Researcher: This site mixes arginines and aspartates with hydrophobic patches across strands and helices, so an antibody must cope with both charges and with nonpolar surface. The target is an Asp23/Gls24 family envelope stress response protein from an unclassified Curtobacterium.

Target: MAHPDPRLRLALTEAAVRGLVRRAGDTMGGVVMGRCVLAGDLEQPGATVRIDVTAGLAYGEPAEPTAERLRRTVTETVQRHTGLVVEAVDVRFDDVYLP

Starting Fv: VH: EVKLHQSGAELVNPGASVKISCKAPGYTSINVILEWVKQRPGHGLEWIGEIDVTTGYINYNEKFKDKATFTADTSSNTAYMQLSSLTSDDSAVYYCAKGIRLYWGQGTTVTVSS VL: DIELTQSPSSMYASLGERVTITCKASQDIEGFLNWFQQKPGKSPKTLIYHADKLKDGVPSRFSGSGSGQDYSLIISSLEFEDMGIYYCLQSLGAHFTFGGGTKLELK

Modeller: All structures and outcomes here are computed, and none rests on measured binding. Binder residues carry VH or VL, numbered sequentially along each chain; all others are the target's. Each trial is compared with the template, the best design so far.

Researcher: Are VL Phe32→Leu and Ala94→Arg together positive, negative or null for affinity?

Modeller: Positive, by prediction, so both enter the template. In CDR-L3, VL Arg94 packs on Val37 and forms a salt bridge with target Asp52, which alanine cannot. That plausibly outweighs its closeness to Arg92, though neither mutation is isolated. VL Leu32 keeps Arg22 but loses Gly34, and VH Tyr57 loosens from Arg92.

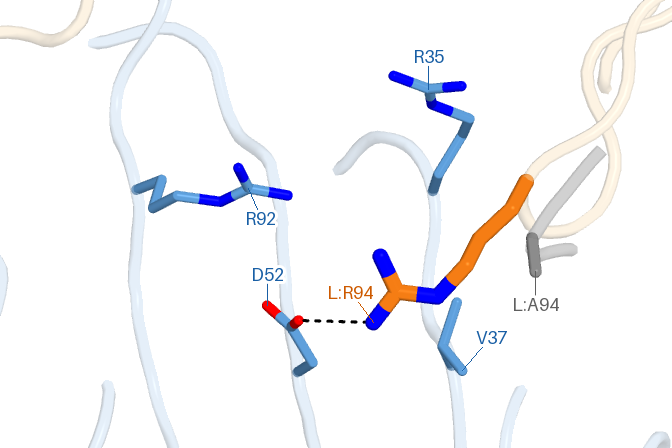
VL Ala94→Arg near target Val37, Asp52 and Arg92, with the old side chain gray, the new orange and the target blue. The close-ups each come from a single predicted structure, whose polar contacts are dashed; only those that persist from model to model count as bonds in the text.

Researcher: Would ordering VH Tyr57→Arg and Gly99→Asp with VL Leu92→Ala and Arg94→Pro give me a better binder?

Modeller: No, a far worse one is predicted, with no reliable pose. Proline cannot keep the bridge to target Asp52, and alanine offers Arg18 less surface than leucine. Either could contribute.

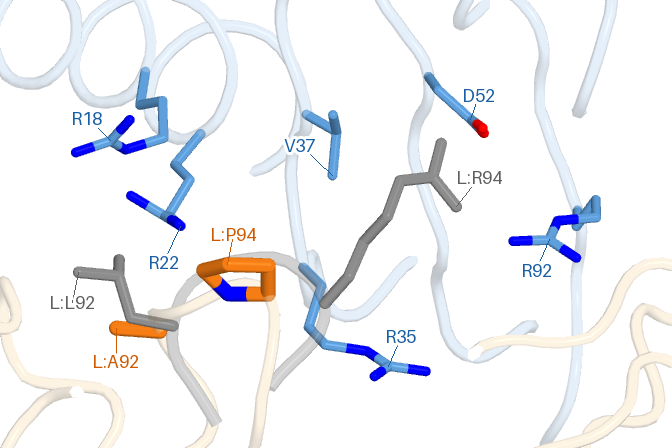
VL Arg94→Pro and Leu92→Ala overlaid near target Arg18, Val37 and Asp52.

Researcher: Do VH Ile30→Leu and Tyr57→Phe with VL Ser91→Gly and Phe96→His strengthen binding?

Modeller: No, modelled binding gets far weaker. In CDR-H1, VH Leu30 leaves Phe93 and only brushes Ala63, while VH Phe57 has no lasting contact. VL His96 hydrogen-bonds to Arg35, but that arginine loses packing from VL position 91 and its bridge to VH Glu35. VH Ile100 also leaves Gly34.

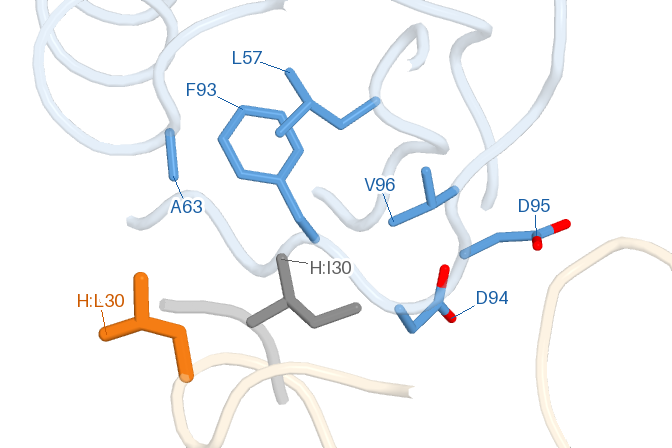
VH Ile30→Leu near target Ala63 and Phe93.

Researcher: Are VH Ser29→Arg, Glu35→Tyr and Asp52→Tyr with VL Tyr49→Ile likely to make it stickier?

Modeller: No, it is predicted to be far less sticky, and its placement is uncertain. VH Glu35 and VH Asp52 paired with target Arg35 and Arg92. Neutral tyrosines cannot replace those charges, which is the likeliest cause.

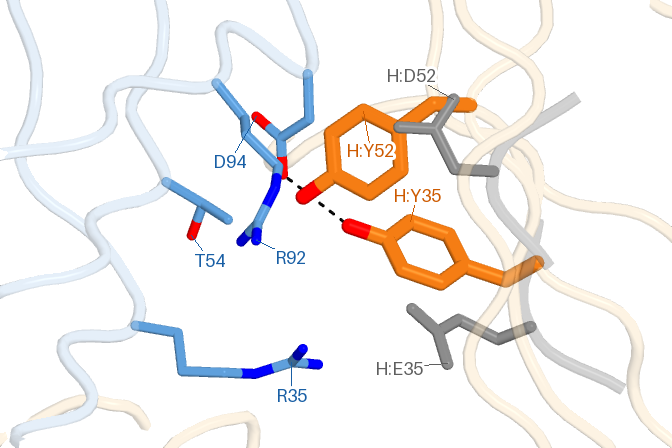
VH Asp52→Tyr and Glu35→Tyr near target Arg35 and Arg92.

Researcher: Do VL Ser91→His, Leu92→Thr, Gly93→Asp and Phe96→Val weaken or strengthen association?

Modeller: Neither, in the prediction, so the template stands. CDR-L3 gives up packing on Arg18 and Arg35, while the backbones of VL Thr92 and VL Asp93 hydrogen-bond to Cys36 and Arg35. VH Ile100 gains Val32. The exchanges appear to cancel.

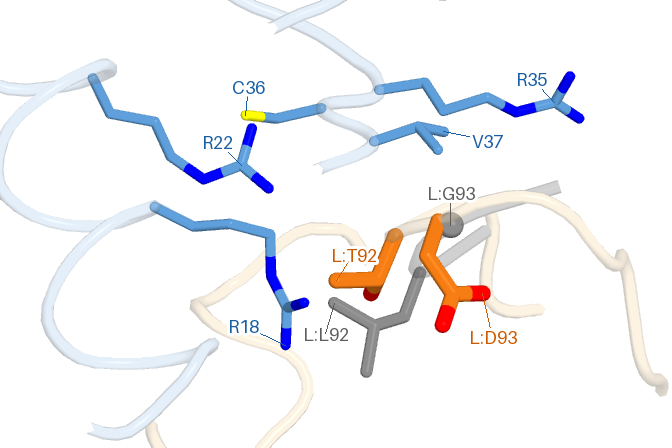
VL Leu92→Thr and Gly93→Asp near target Arg18, Arg35 and Cys36.

Researcher: How do you rate VL Gly93→Asn alone?

Modeller: Most likely null for predicted affinity, and it is not kept. Glycine skims Arg35, Cys36 and Val37, and asparagine only skims Arg35, so the added amide finds no firm partner.

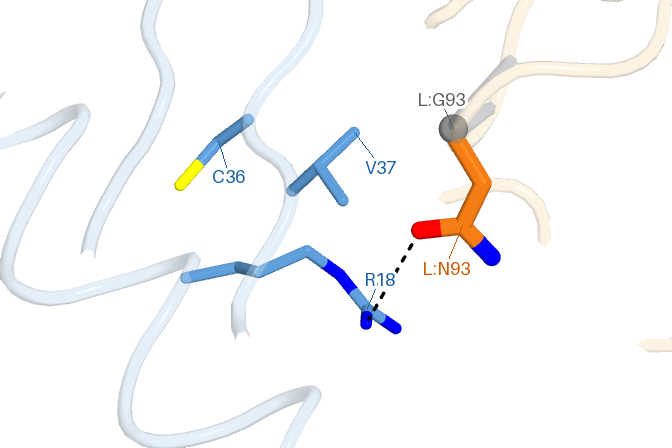
VL Gly93→Asn near target Cys36 and Val37.

Researcher: Would VH Glu50→Arg, Gly99→Phe, Arg101→Gln and Tyr103→Met give a better binder?

Modeller: No, the prediction is far worse, without a dependable pose. VH Glu50 paired with Arg35, which an arginine would probably repel. In CDR-H3, VH Arg101 bridged to Asp95, bonded to the Val96 backbone and lay against Tyr97; glutamine lacks its charge and reach.

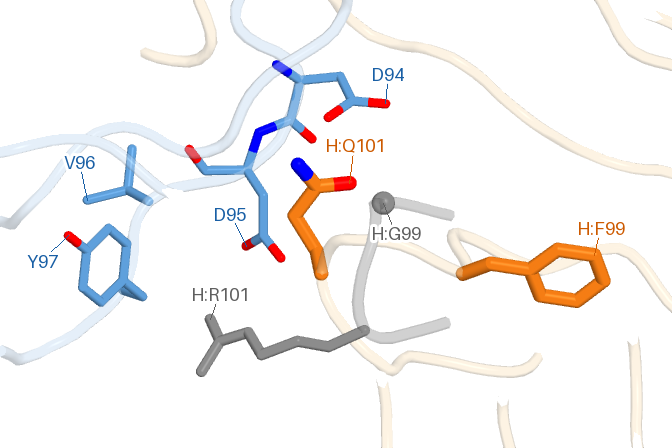
VH Arg101→Gln and Gly99→Phe overlaid near target Asp94, Asp95, Val96 and Tyr97.

Researcher: Does VH Tyr57→Lys strengthen binding?

Modeller: Yes, predicted binding strengthens, and the mutation joins the template. This CDR-H2 tyrosine only grazed Arg92, whereas lysine forms a salt bridge with target Asp52. The pairing apparently outweighs having Arg92's like charge nearby.

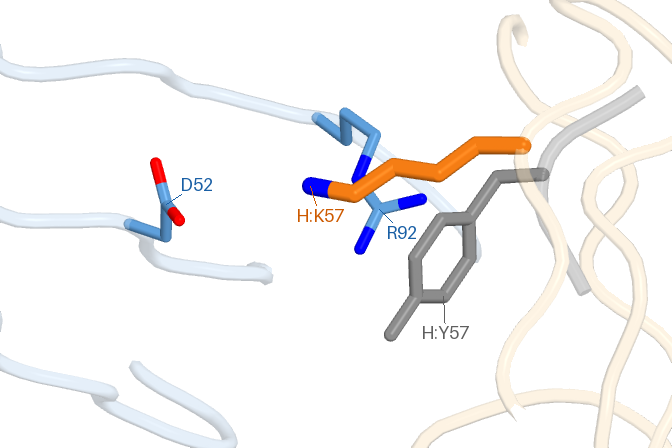
VH Tyr57→Lys near target Asp52 and Arg92.

Researcher: Are VH Thr28→Pro, Ser29→Gly and Ile100→Leu with VL Ser91→Thr likely to make it stickier?

Modeller: Yes, it is expected to be stickier, and all four are carried forward. VH Leu100 keeps Ala55 and trades Gly34 for Val32 and Asp95. VH Pro28 and VH Gly29 make little or no contact, but may reshape CDR-H1, since VH Ile30 gains Leu57 and Asp94. Meanwhile, VL Thr91 eases off Arg35, VL Arg94 leaves Val37, and VH Lys98 loses its bond to the Asp94 backbone. Better hydrophobic packing may explain the gain, but no single mutation can be credited.

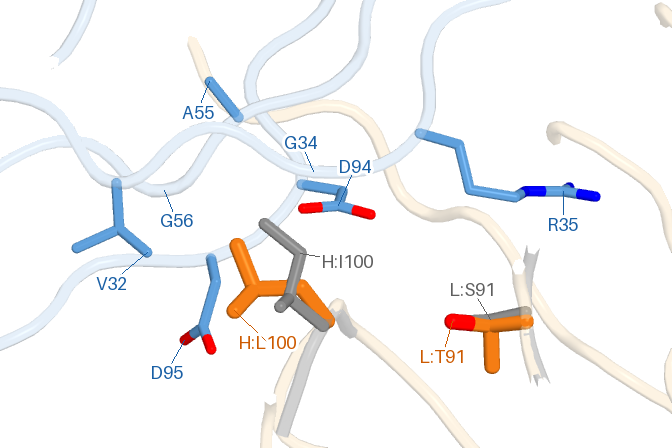
VH Ile100→Leu and VL Ser91→Thr near target Val32, Arg35, Ala55 and Asp95.

Researcher: Do VH Asn31→Gly, Asp52→Gln and Leu100→Asn with VL Glu30→Arg weaken or strengthen association?

Modeller: They weaken it greatly in the model, leaving no trustworthy pose. The old residues packed on Arg92, Val32 and Ala55 and made salt bridges with Arg92, Arg18 and Arg22. Removing acids and putting an amide against a nonpolar patch could both hurt.

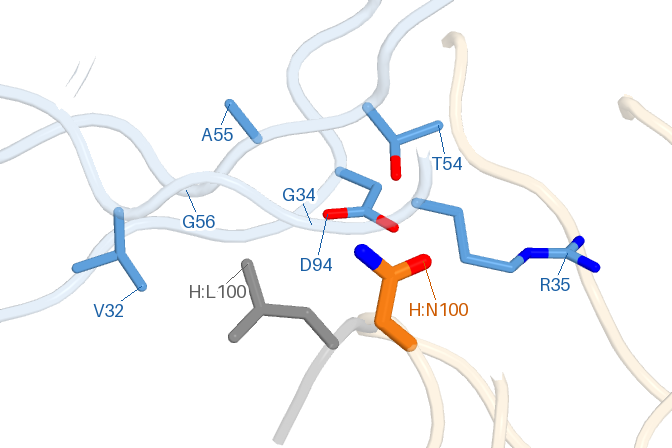
VH Leu100→Asn overlaid near target Val32, Gly34 and Ala55.

Researcher: Is VH Gly29→Met positive, negative or null?

Modeller: Negative for predicted affinity. Glycine lightly touched Ala63 and Phe93, and methionine packs on Ala63, so the contacts do not explain the loss. Perhaps this loop conformation favors glycine.

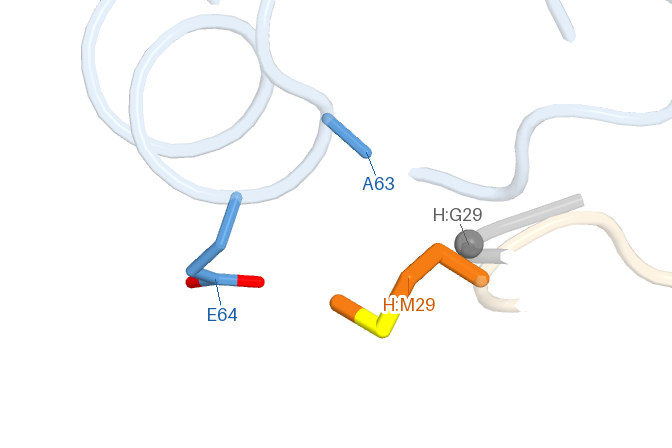
VH Gly29→Met near target Ala63 and Glu64.

Researcher: Would VH Ile33→Trp, Asp52→Tyr and Tyr103→Ser with VL Leu92→Phe give a better binder?

Modeller: No, a far worse one is expected, and no clear pose emerges. The salt bridge to Arg92 is again removed. Larger rings might also crowd Asp94 and Arg18, where VH Ile33 and VL Leu92 rested.

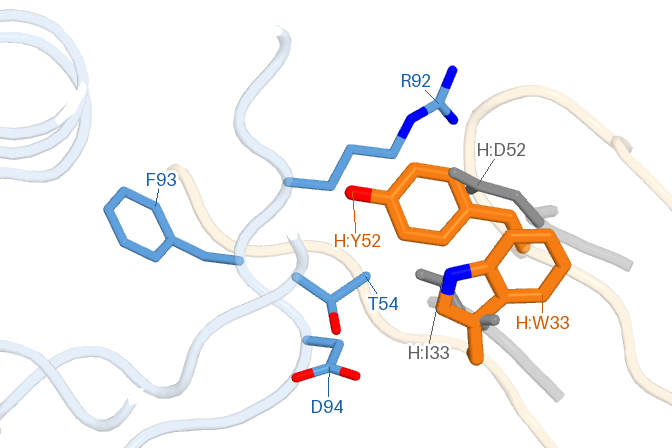
VH Ile33→Trp and Asp52→Tyr near target Arg92 and Asp94.

Researcher: Do VH Ile30→Val, Ile33→Phe, Gly99→Asp and Arg101→Pro strengthen binding?

Modeller: No, computed binding gets far weaker, and the antibody docks differently. VH Val30 leaves Leu57 and the Phe93–Val96 stretch for Arg18, and VH Phe33 moves from Asp94 to Arg35. VH Asp99 pairs with Arg18 but sits near Glu14. VH Pro101 holds nothing steadily, so losing the arginine's grip on Asp95 may contribute.

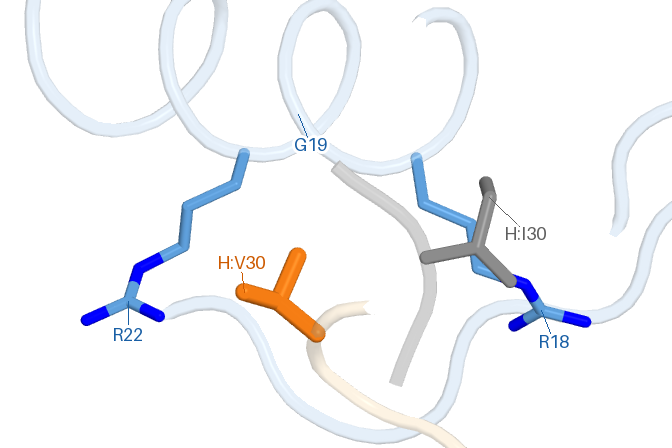
VH Ile30→Val overlaid near target Arg18, Gly19 and Arg22.

Researcher: Is VL Glu30→Tyr likely to make it stickier?

Modeller: No, less sticky is the prediction. In CDR-L1, the glutamate bridged to both helical arginines, Arg18 and Arg22. Tyrosine makes hydrogen bonds with Ala15 and Arg22 and packs on Gly19 and Arg22, while VL Leu32 and VL His50 gain packing. These contacts seem not to repay the lost charge pairing.

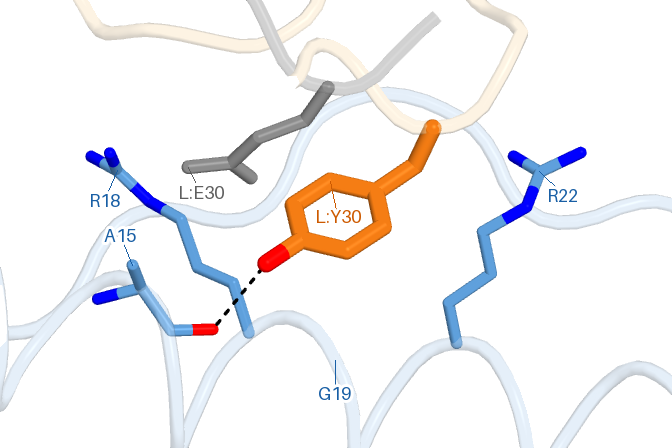
VL Glu30→Tyr near target Ala15, Arg18, Gly19 and Arg22.

Researcher: Do VH Asn31→Leu and Ile33→Asn weaken or strengthen association?

Modeller: They greatly weaken the modelled association, and the pose shifts. VH Leu31 loses the packing on Arg92 and the backbone bond to Phe93, and VH Ile30 leaves Leu57, Phe93 and Asp94. VH Asn33 gains a backbone bond to Asp94 and VH Lys98 a bridge to Asp95, but these apparently cannot replace the old CDR-H1 fit.

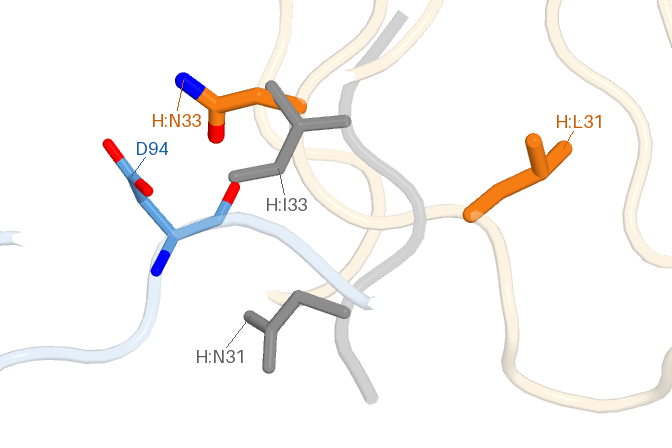
VH Asn31→Leu and Ile33→Asn overlaid near target Asp94.

Researcher: How do you rate VH Asp52→Lys with Gly99→Asp?

Modeller: Strongly negative for predicted affinity, with a different pose. The salt bridge to Arg92 becomes a meeting of like charges. VH Asp99, replacing a glycine beside Asp94, merely brushes Val32. Repulsion at either position could be responsible.

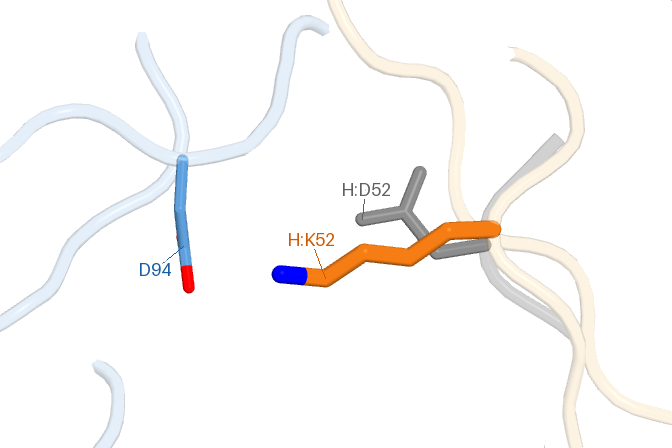
VH Asp52→Lys overlaid near target Asp94.

Researcher: Which design is best overall?

Modeller: The template carrying VH Pro28, Gly29, Lys57 and Leu100 with VL Leu32, Thr91 and Arg94. It is predicted to bind far better than the start, with a confidently modelled interface.

Final Fv: VH: EVKLHQSGAELVNPGASVKISCKAPGYPGINVILEWVKQRPGHGLEWIGEIDVTTGKINYNEKFKDKATFTADTSSNTAYMQLSSLTSDDSAVYYCAKGLRLYWGQGTTVTVSS VL: DIELTQSPSSMYASLGERVTITCKASQDIEGLLNWFQQKPGKSPKTLIYHADKLKDGVPSRFSGSGSGQDYSLIISSLEFEDMGIYYCLQTLGRHFTFGGGTKLELK

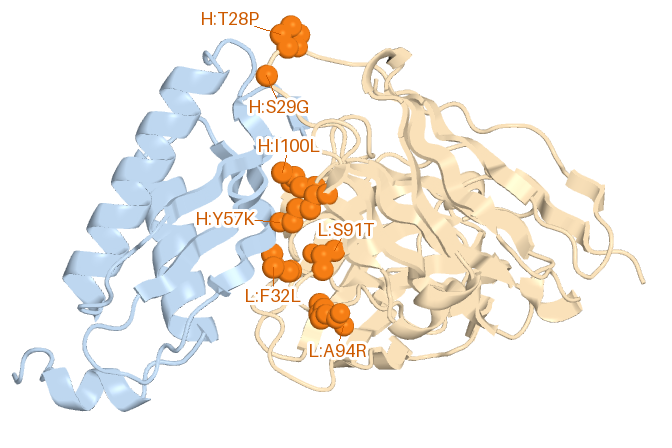
The final complex, with the target pale blue, the binder pale orange and side chains that differ from the start as orange spheres.

Researcher: What does this target want from a binder?

Modeller: The predictions favor acids facing its arginines: VL Glu30 for Arg18 and Arg22, VH Glu50 for Arg35, and VH Asp52 for Arg92. They favor bases facing its aspartates: VH Lys57 for target Asp52, and VH Arg101 for Asp95. Single mutations support VL Glu30 and VH Lys57; the rest is inferred from contacts and combined changes.

Aliphatic side chains suit the intervening surface, with VH Ile30 on Leu57 and Phe93, VH Ile33 on Asp94, and VH Leu100 on Val32 and Ala55. VH Asn31 supplies a backbone bond to Phe93. CDR-L3 looks more tolerant, especially VL position 93.

The predictions argue against neutralizing or reversing the paired charges, disturbing the CDR-H1 fit, or placing methionine at VH position 29. Aspartate at VH position 99 also looks risky, though it never appears alone.